Side-chain replacements in a nanobody against a PEGA domain-containing protein

The target is a PEGA domain-containing protein from Pseudomonadota: MNKGVTLLLVTGAFIGSMLTEGCTQMPTEKQSVSDMRPQISFKADGNRAQSSRVIVDGLDMGVVSDFIDGKSAVRVLPGTHIVSVISDTGVLLTEKVYLGDGVSRSFIVK

The starting nanobody, with each chain numbered sequentially: EVQLVESGGGLVQPGGSLRLSCAASGFTFSRSLMSWVRQAPGKGLEWVATILSDGSLIDYVDSVKGRFTISRDNAKKSLYLQMNSLRAEDTAVYYCARGVNKDLEGKYRGQGTLVTVSS

Here is the predicted structure of the unmutated complex.
């Protein structure tokens, strides 16, 4: 019987009172295992694109260069999000995207 | 819970001025990009102005440039729109909003404040 994960609870650090049969190894529990939240990152060339601001659901998350694909990512809750990139010349990109658990999505900023 | 409450609308003659205010709560206002959008009678939503979280980037729709000034006070969690040289075409319900206008499907905007510009 093994979902291995206590689904509906918000407390990801909450240990499951796993009912075990046999030698089930509930090891040492990694915090990273509980973080399946979607990830957002960017691919960007040039100084303007890399210094642009990342806005997710209206929140200013910082600059594009902090969230380059393969380096770092913005973590969000599962569901629909609005992702925008704003430069000194205006909005470079804005997209409404649905992101499920475990998904990584990368946006190209020109 | 995100709450945005607009105020300061009213009836004004062409050429007049109004200052709109928006009180924000339920989110980190100082990290949020804020916008004003408006809806004229029988029309869709039109983006008016946007201001970045730290005030460093500001943009306006062409029809209001030079007449409207967006500003914010992060300590008071408040957004403002100073509207000068008002015209009949500025008649609309004005909404305070978090994010850019195309992202606003009613999720992050208030109830609006009515501005009527009429002789």
């Amino acid at each position: 019987m093994n979902k291995g994960v206590t689904l509906l609870l918000v407390t990801g650090a909450f240990i499951g009172s796993m009912l075990t049969e046999g030698c089930t190894q509930m090891p040492t529990e990694k915090q990273s295992v509980s973080d399946m939240r979607p990830q957002i990152s960017f691919k960007a060339d040039g100084n303007r694109a890399q210094s642009s601001r990342v806005i997710v659901d209206g929140l200013d998350m910082g600059v594009v260069s902090d969230f380059i694909d393969g380096k770092s990512a913005v973590r969000v809750l599962p569901g629909t999000h609005i992702v925008s990139v704003i430069s000194d010349t205006g909005v470079l990109l804005t997209e409404k995207v649905y992101l499920g658990d475990g998904v990584s999505r990368s946006f190209i900023v020109k | 819970e995100v709450q945005l409450v607009e105020s300061g609308g009213g009836l004004v003659q062409p050429g007049g001025s109004l200052r709109l205010s928006c009180a924000a709560s339920g989110f980190t206002f100082s990290r949020s990009l804020m916008s004003w959008v408006r809806q004229a009678p029988g029309k869709g939503l039109e983006w008016v102005a946007t201001i970045l979280s730290d005030g460093s980037l500001i943009d306006y729709v062409d029809s209001v440039k030079g007449r409207f000034t967006i500003s914010r006070d992060n300590a008071k969690k408040s957004l403002y729109l100073q509207m000068n040289s008002l015209r009949a075409e500025d008649t609309a319900v004005y909404y305070c909003a978090r994010g850019v206008n195309k992202d606003l499907e009613g999720k992050y905007r208030g109830q609006g404040t009515l501005v009527t510009v009429s002789s």

All structures and binding effects here are computed, and would need experiments to confirm them.

Does changing the nanobody's Leu104 to Val raise predicted binding? It doesn't; binding is about flat. Neither side chain makes a lasting contact with the target from this spot in the CDR3 loop, so shortening it seems to cost little and gain little. The starting design remains the incumbent, the best so far, on which the next mutant is built.

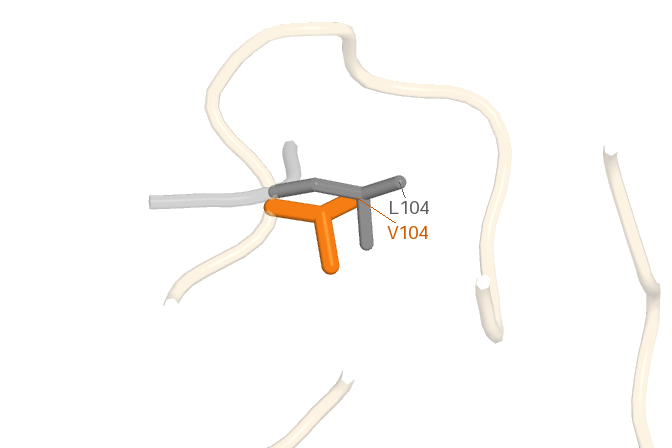
Leu104 to Val, with the old side chain gray and the new one orange; target residues, blue in the close-ups, are too distant to appear here. Each close-up shows one of several predicted models, with close polar atoms joined by dashes; a bond that most other predictions lack is treated as absent in the text.

Is the mutant with Thr28 to Ser and Ser53 to Ile a tighter or a looser binder than the incumbent? Looser, by prediction. Thr28 in CDR1 only grazes target Leu59, while Ser53 in CDR2 hydrogen-bonds to target Asp60. The mutant cannot be placed reliably on the target. A branched, greasy isoleucine may fit poorly beside that aspartate, though either replacement could be responsible.

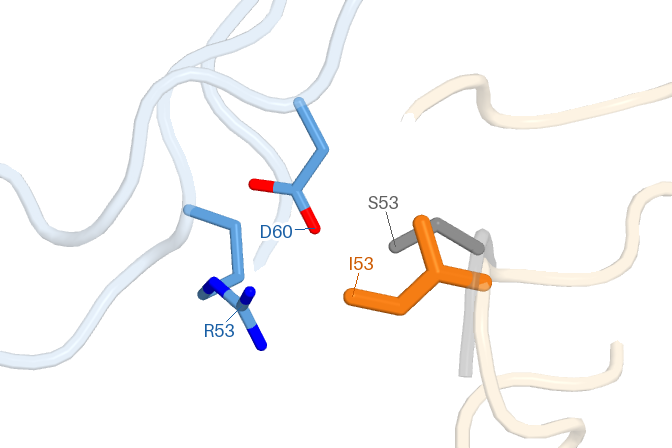
Ser53 to Ile, laid onto the incumbent's pose, near target Arg53 and Asp60.

Do Leu33 to Tyr and Arg98 to Ser make a better or a worse binder? A worse one is predicted. Leu33 in CDR1 rests against target Ile55 and Ile86 and shares a backbone hydrogen bond with target Gly58. Arg98 in CDR3 bonds to the backbone of target Asp57 and lies against target Leu59. No convincing complex emerges for the mutant, perhaps because tyrosine is too bulky, serine too short, or both.

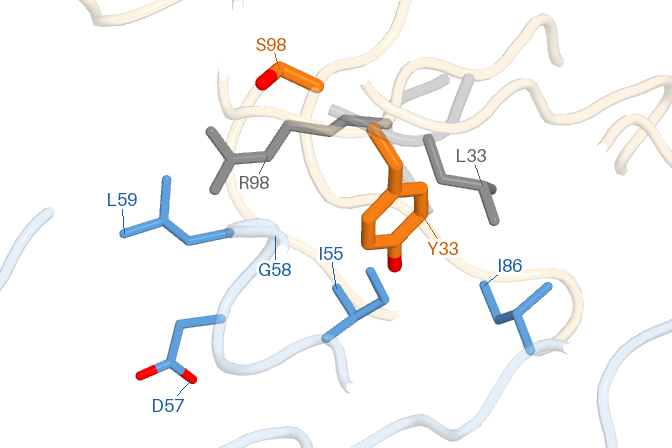
Leu33 to Tyr and Arg98 to Ser, with target Ile55, Asp57, Gly58, Leu59 and Ile86.

What is the expected affinity change for Val100 to Glu? A decrease. This CDR3 valine brushes target Ser84, Ile86, Val91 and Thr94, an uncharged and partly hydrophobic strand surface. With glutamate the binding position becomes uncertain, plausibly because the charge would have to shed water with no positive partner among those residues.

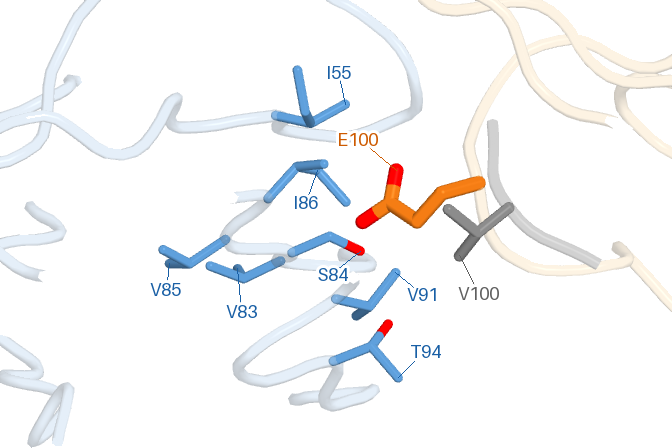
Val100 to Glu, laid onto the incumbent's pose, near target residues including Ser84, Ile86, Val91 and Thr94.

Is Gly99 to Asn a favourable change for binding? No, it is computed to be unfavourable. Gly99 in CDR3 lightly touches target Gly58, and the mutant finds no dependable fit. There may be little room for a side chain here, or the loop may need a backbone shape that glycine adopts more easily.

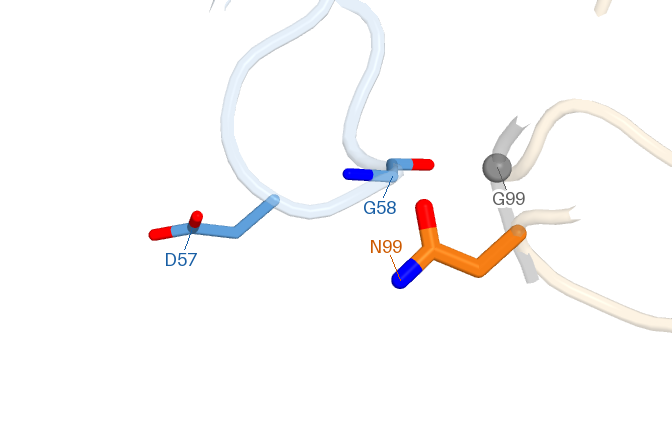
Gly99 to Asn beside target Asp57 and Gly58.

Is Ser32 to Ala good or bad news for binding? Very good news, with a large predicted gain. Both side chains only skim target Gly58 and Leu59 from CDR1, so the contacts don't explain the result. The nanobody does shift on the target, and losing the hydroxyl may let the loop settle more comfortably. The Ala32 mutant becomes the incumbent.

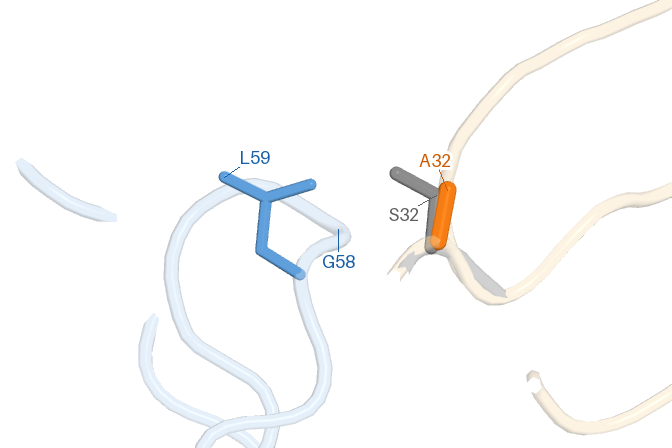
Ser32 to Ala near target Gly58 and Leu59, with the old binder laid onto the new pose.

Does Ser53 to Gln raise binding? It doesn't; it lowers predicted binding sharply. Glutamine keeps the hydrogen bond to target Asp60 and even presses against that residue, but the nanobody moves. The longer side chain probably takes up room at the expense of the overall fit, a reminder that added contact need not help.

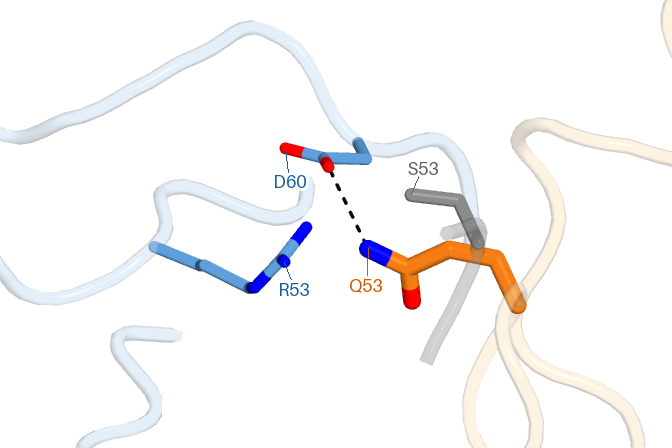
Ser53 to Gln with target Arg53 and Asp60.

Relative to the incumbent, is the mutant with Asn101 to Tyr and Asp103 to Pro tighter or looser? Tighter, as modelled. Asn101 has no stable partner, whereas tyrosine lays its ring on target Ile86 and Val91. Proline gives up the contact of Asp103 with target Ile82, and the pose adjusts. Covering hydrophobic surface is a plausible source of the gain, although the two CDR3 replacements are not tested separately. Both are carried forward.

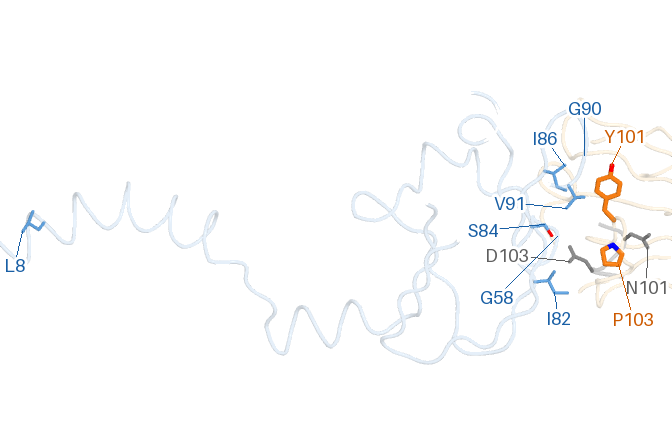
Asn101 to Tyr and Asp103 to Pro, with target residues including Ile82, Ile86 and Val91.

Does Val100 to Pro turn this into a better or a worse binder? A worse one, according to the prediction. Val100 now makes no consistent contact, and proline just reaches target Ser84. However, the nanobody repositions, and its Asp54 in CDR2 loses a salt bridge to target Arg53. Proline's constrained backbone may reshape CDR3 enough to disturb another part of the interface.

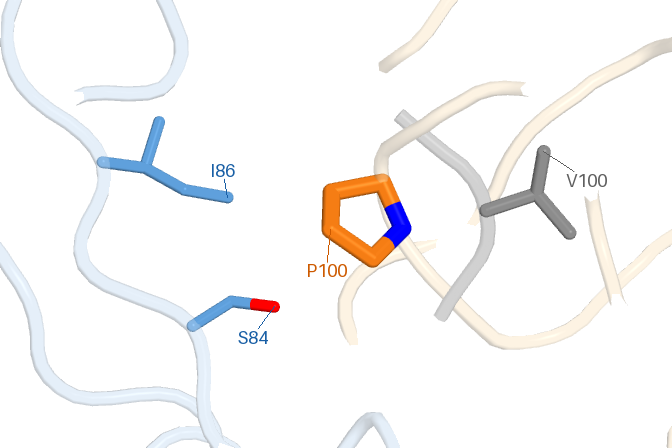
Val100 to Pro near target Ser84 and Ile86, with the old binder laid onto the new pose.

What affinity change is expected from Asp54 to Asn with Tyr101 to Phe? A large decrease. Asparagine removes the charge that pairs with target Arg53, and phenylalanine removes the hydroxyl from the ring lying on target Ile86 and Val91. Conservative as both look, the mutant has no well-defined pose. The lost charge is a natural suspect, but the hydroxyl may matter too.

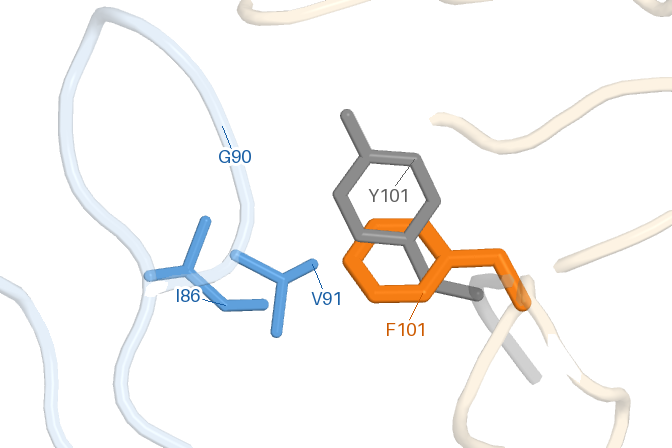
Tyr101 to Phe with target Ile86, Gly90 and Val91.

Are Arg31 to Gln, Leu33 to Lys and Leu57 to Ile favourable together? No, they are predicted to be strongly unfavourable. In the incumbent, Arg31 hydrogen-bonds to the backbone of target Asp60, Leu33 meets target Ile55 and Gly58, and Leu57 in CDR2 leans on target Asp88. The mutant's placement is unreliable. Lysine's charge beside a hydrophobic isoleucine could explain this, though the other replacements may contribute.

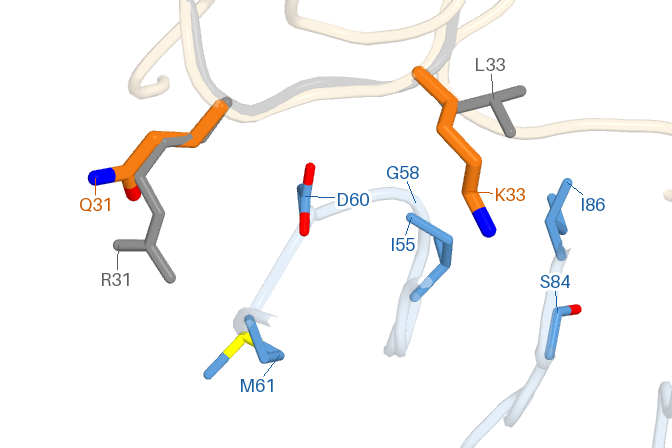
Leu33 to Lys and Arg31 to Gln, laid onto the incumbent's pose, near target residues including Ile55, Gly58 and Asp60.

Is Asp54 to Gln good or bad news for binding? Bad news, as computed. Glutamine loses the salt bridge to target Arg53 and finds no other steady partner, and the nanobody's Leu52 also comes away from that arginine. A new salt bridge from Glu105 to target Lys96 apparently fails to compensate. This single replacement suggests that aspartate's charge, and perhaps its length, suits the site.

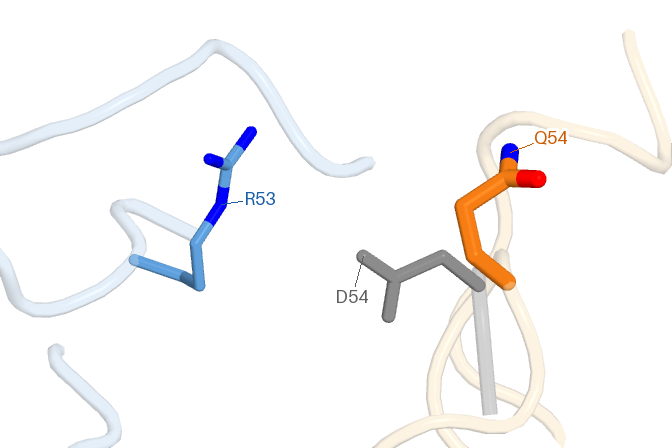
Asp54 to Gln beside target Arg53.

Do Ser53 to Gly, Leu104 to Val and Glu105 to Arg together raise predicted binding? They do. Glycine gives up the hydrogen bond to target Asp60, and Arg105, like the glutamate, only grazes target Ile82. Val104, however, nestles against target Ser84, Val91 and Thr94, where leucine had no firm contact. Pro103 also reaches target Val91, and Lys107 gains a salt bridge to target Asp57.

Val104 alone made no real difference in the starting design, so any benefit from it seems to depend on the surrounding changes. No single replacement can take the credit, and all three enter the incumbent.

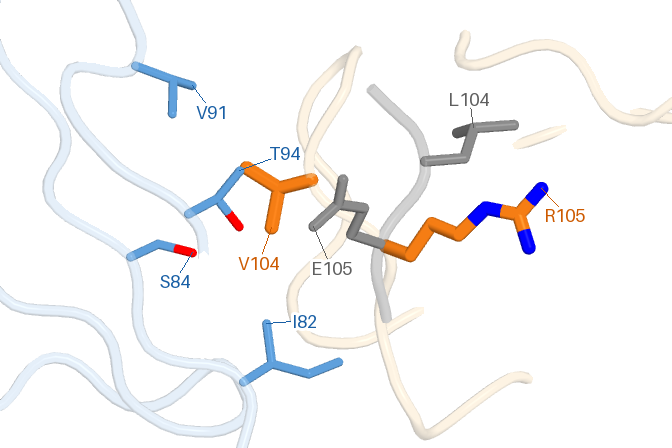
Leu104 to Val and Glu105 to Arg near target Ile82, Ser84, Val91 and Thr94, with the old binder laid onto the new pose.

Is the Leu33 to Gly mutant tighter or looser than the incumbent? Much looser, by prediction. Leu33's only steady contact at this stage is its backbone hydrogen bond with target Gly58. Glycine could in principle make that bond, yet the mutant has no trustworthy pose. The leucine side chain probably fills space and helps hold the backbone in position.

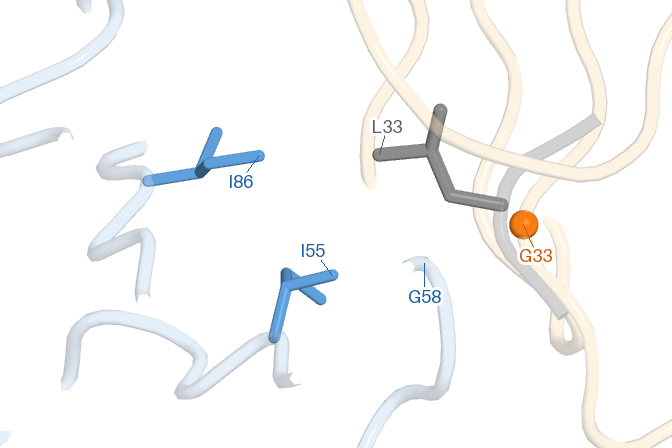
Leu33 to Gly with target Ile55, Gly58 and Ile86.

Does Pro103 to Gly make a better or a worse binder? A better one is predicted. Glycine drops proline's contact with target Val91, and Val104 leaves target Ser84. In exchange, Leu33 regains its packing against target Ile55 and Tyr101 extends onto target Gly90. A more pliable CDR3 may let these side chains seat better. Gly103 is kept.

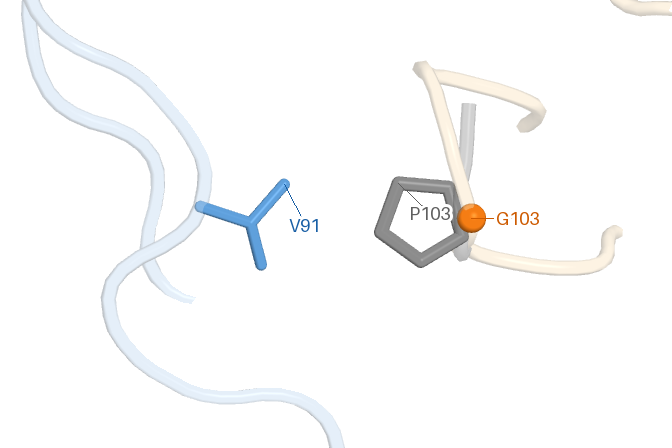
Pro103 to Gly beside target Val91.

What is the expected affinity change for Thr28 to Tyr with Arg98 to Lys? A steep decrease. Thr28 hardly reaches target Leu59, while Arg98 bonds to the backbone of target Asp57 and lies along target Gly58 and Leu59. No clear binding arrangement emerges for the mutant. Lysine keeps the charge but lacks arginine's flat hydrogen-bonding head, which may be needed, although the bulky tyrosine could also interfere.

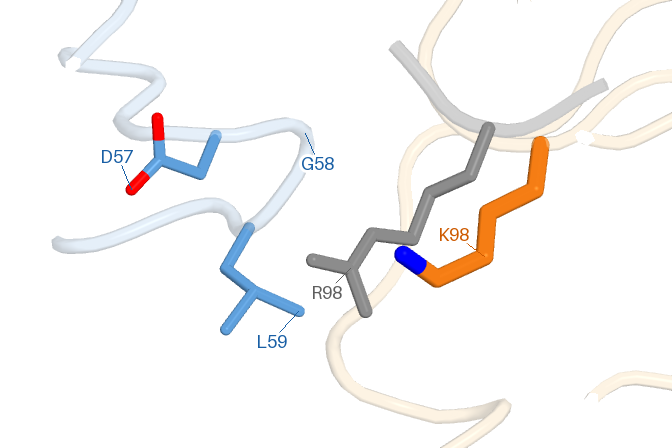
Arg98 to Lys with target Asp57, Gly58 and Leu59.

Is the combination of Thr28 to Val, Asp54 to Tyr and Leu57 to Val favourable? No, it is modelled as highly unfavourable. Thr28 and Leu57 make only glancing contacts, with target Leu59 and Ile86 respectively, but Asp54 supplies the salt bridge to target Arg53. The mutant cannot be positioned with confidence. Losing the bridge would fit the other results at position 54, though it is not isolated here.

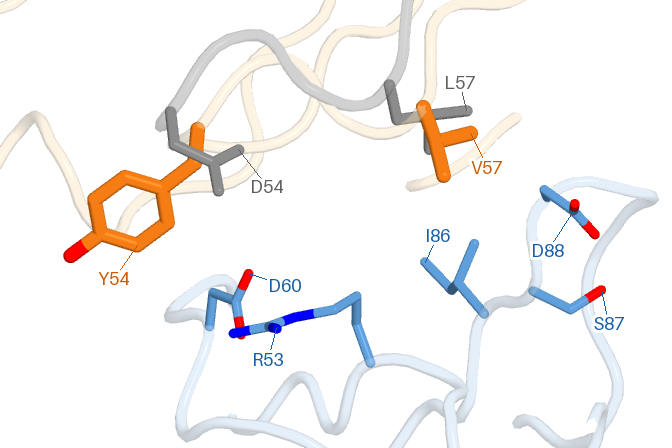
Asp54 to Tyr and Leu57 to Val, with target Arg53, Asp60, Ile86, Ser87 and Asp88.

The best design of the series is predicted to bind far better than the start, with a confidently modelled interface. It carries Ala32, Gly53, Tyr101, Gly103, Val104 and Arg105: EVQLVESGGGLVQPGGSLRLSCAASGFTFSRALMSWVRQAPGKGLEWVATILGDGSLIDYVDSVKGRFTISRDNAKKSLYLQMNSLRAEDTAVYYCARGVYKGVRGKYRGQGTLVTVSS

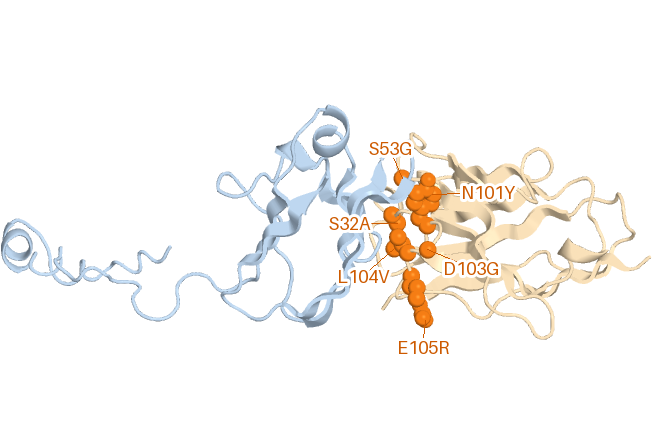
The final complex, with the target pale blue, the nanobody pale orange and the side chains that differ from the start as orange spheres.

The predictions favour a binder that grips the target's stretch from Asp57 to Asp60 largely by its backbone, through the main chain of Arg31 and Leu33 and through Arg98. They also favour complementary charges, with Asp54 facing target Arg53, supported by Leu52 and Ser56, and Lys107 facing target Asp57. The target's hydrophobic strand surface suits leucine at binder position 33 against Ile55, tyrosine at 101 over Ile86 and Val91, and valine at 104 beside Val91 and Thr94.

Around those anchors, small binder residues fare best: alanine at 32, glycine or serine at 53, and glycine at 99 and 103. The predictions argue against bulk at 53, removing the acid at 54, glutamate or proline at 100, and stripping the side chain from 33. Tyrosine or lysine at 33 and replacing Arg98 also look risky, though that evidence comes only from mutants with several replacements.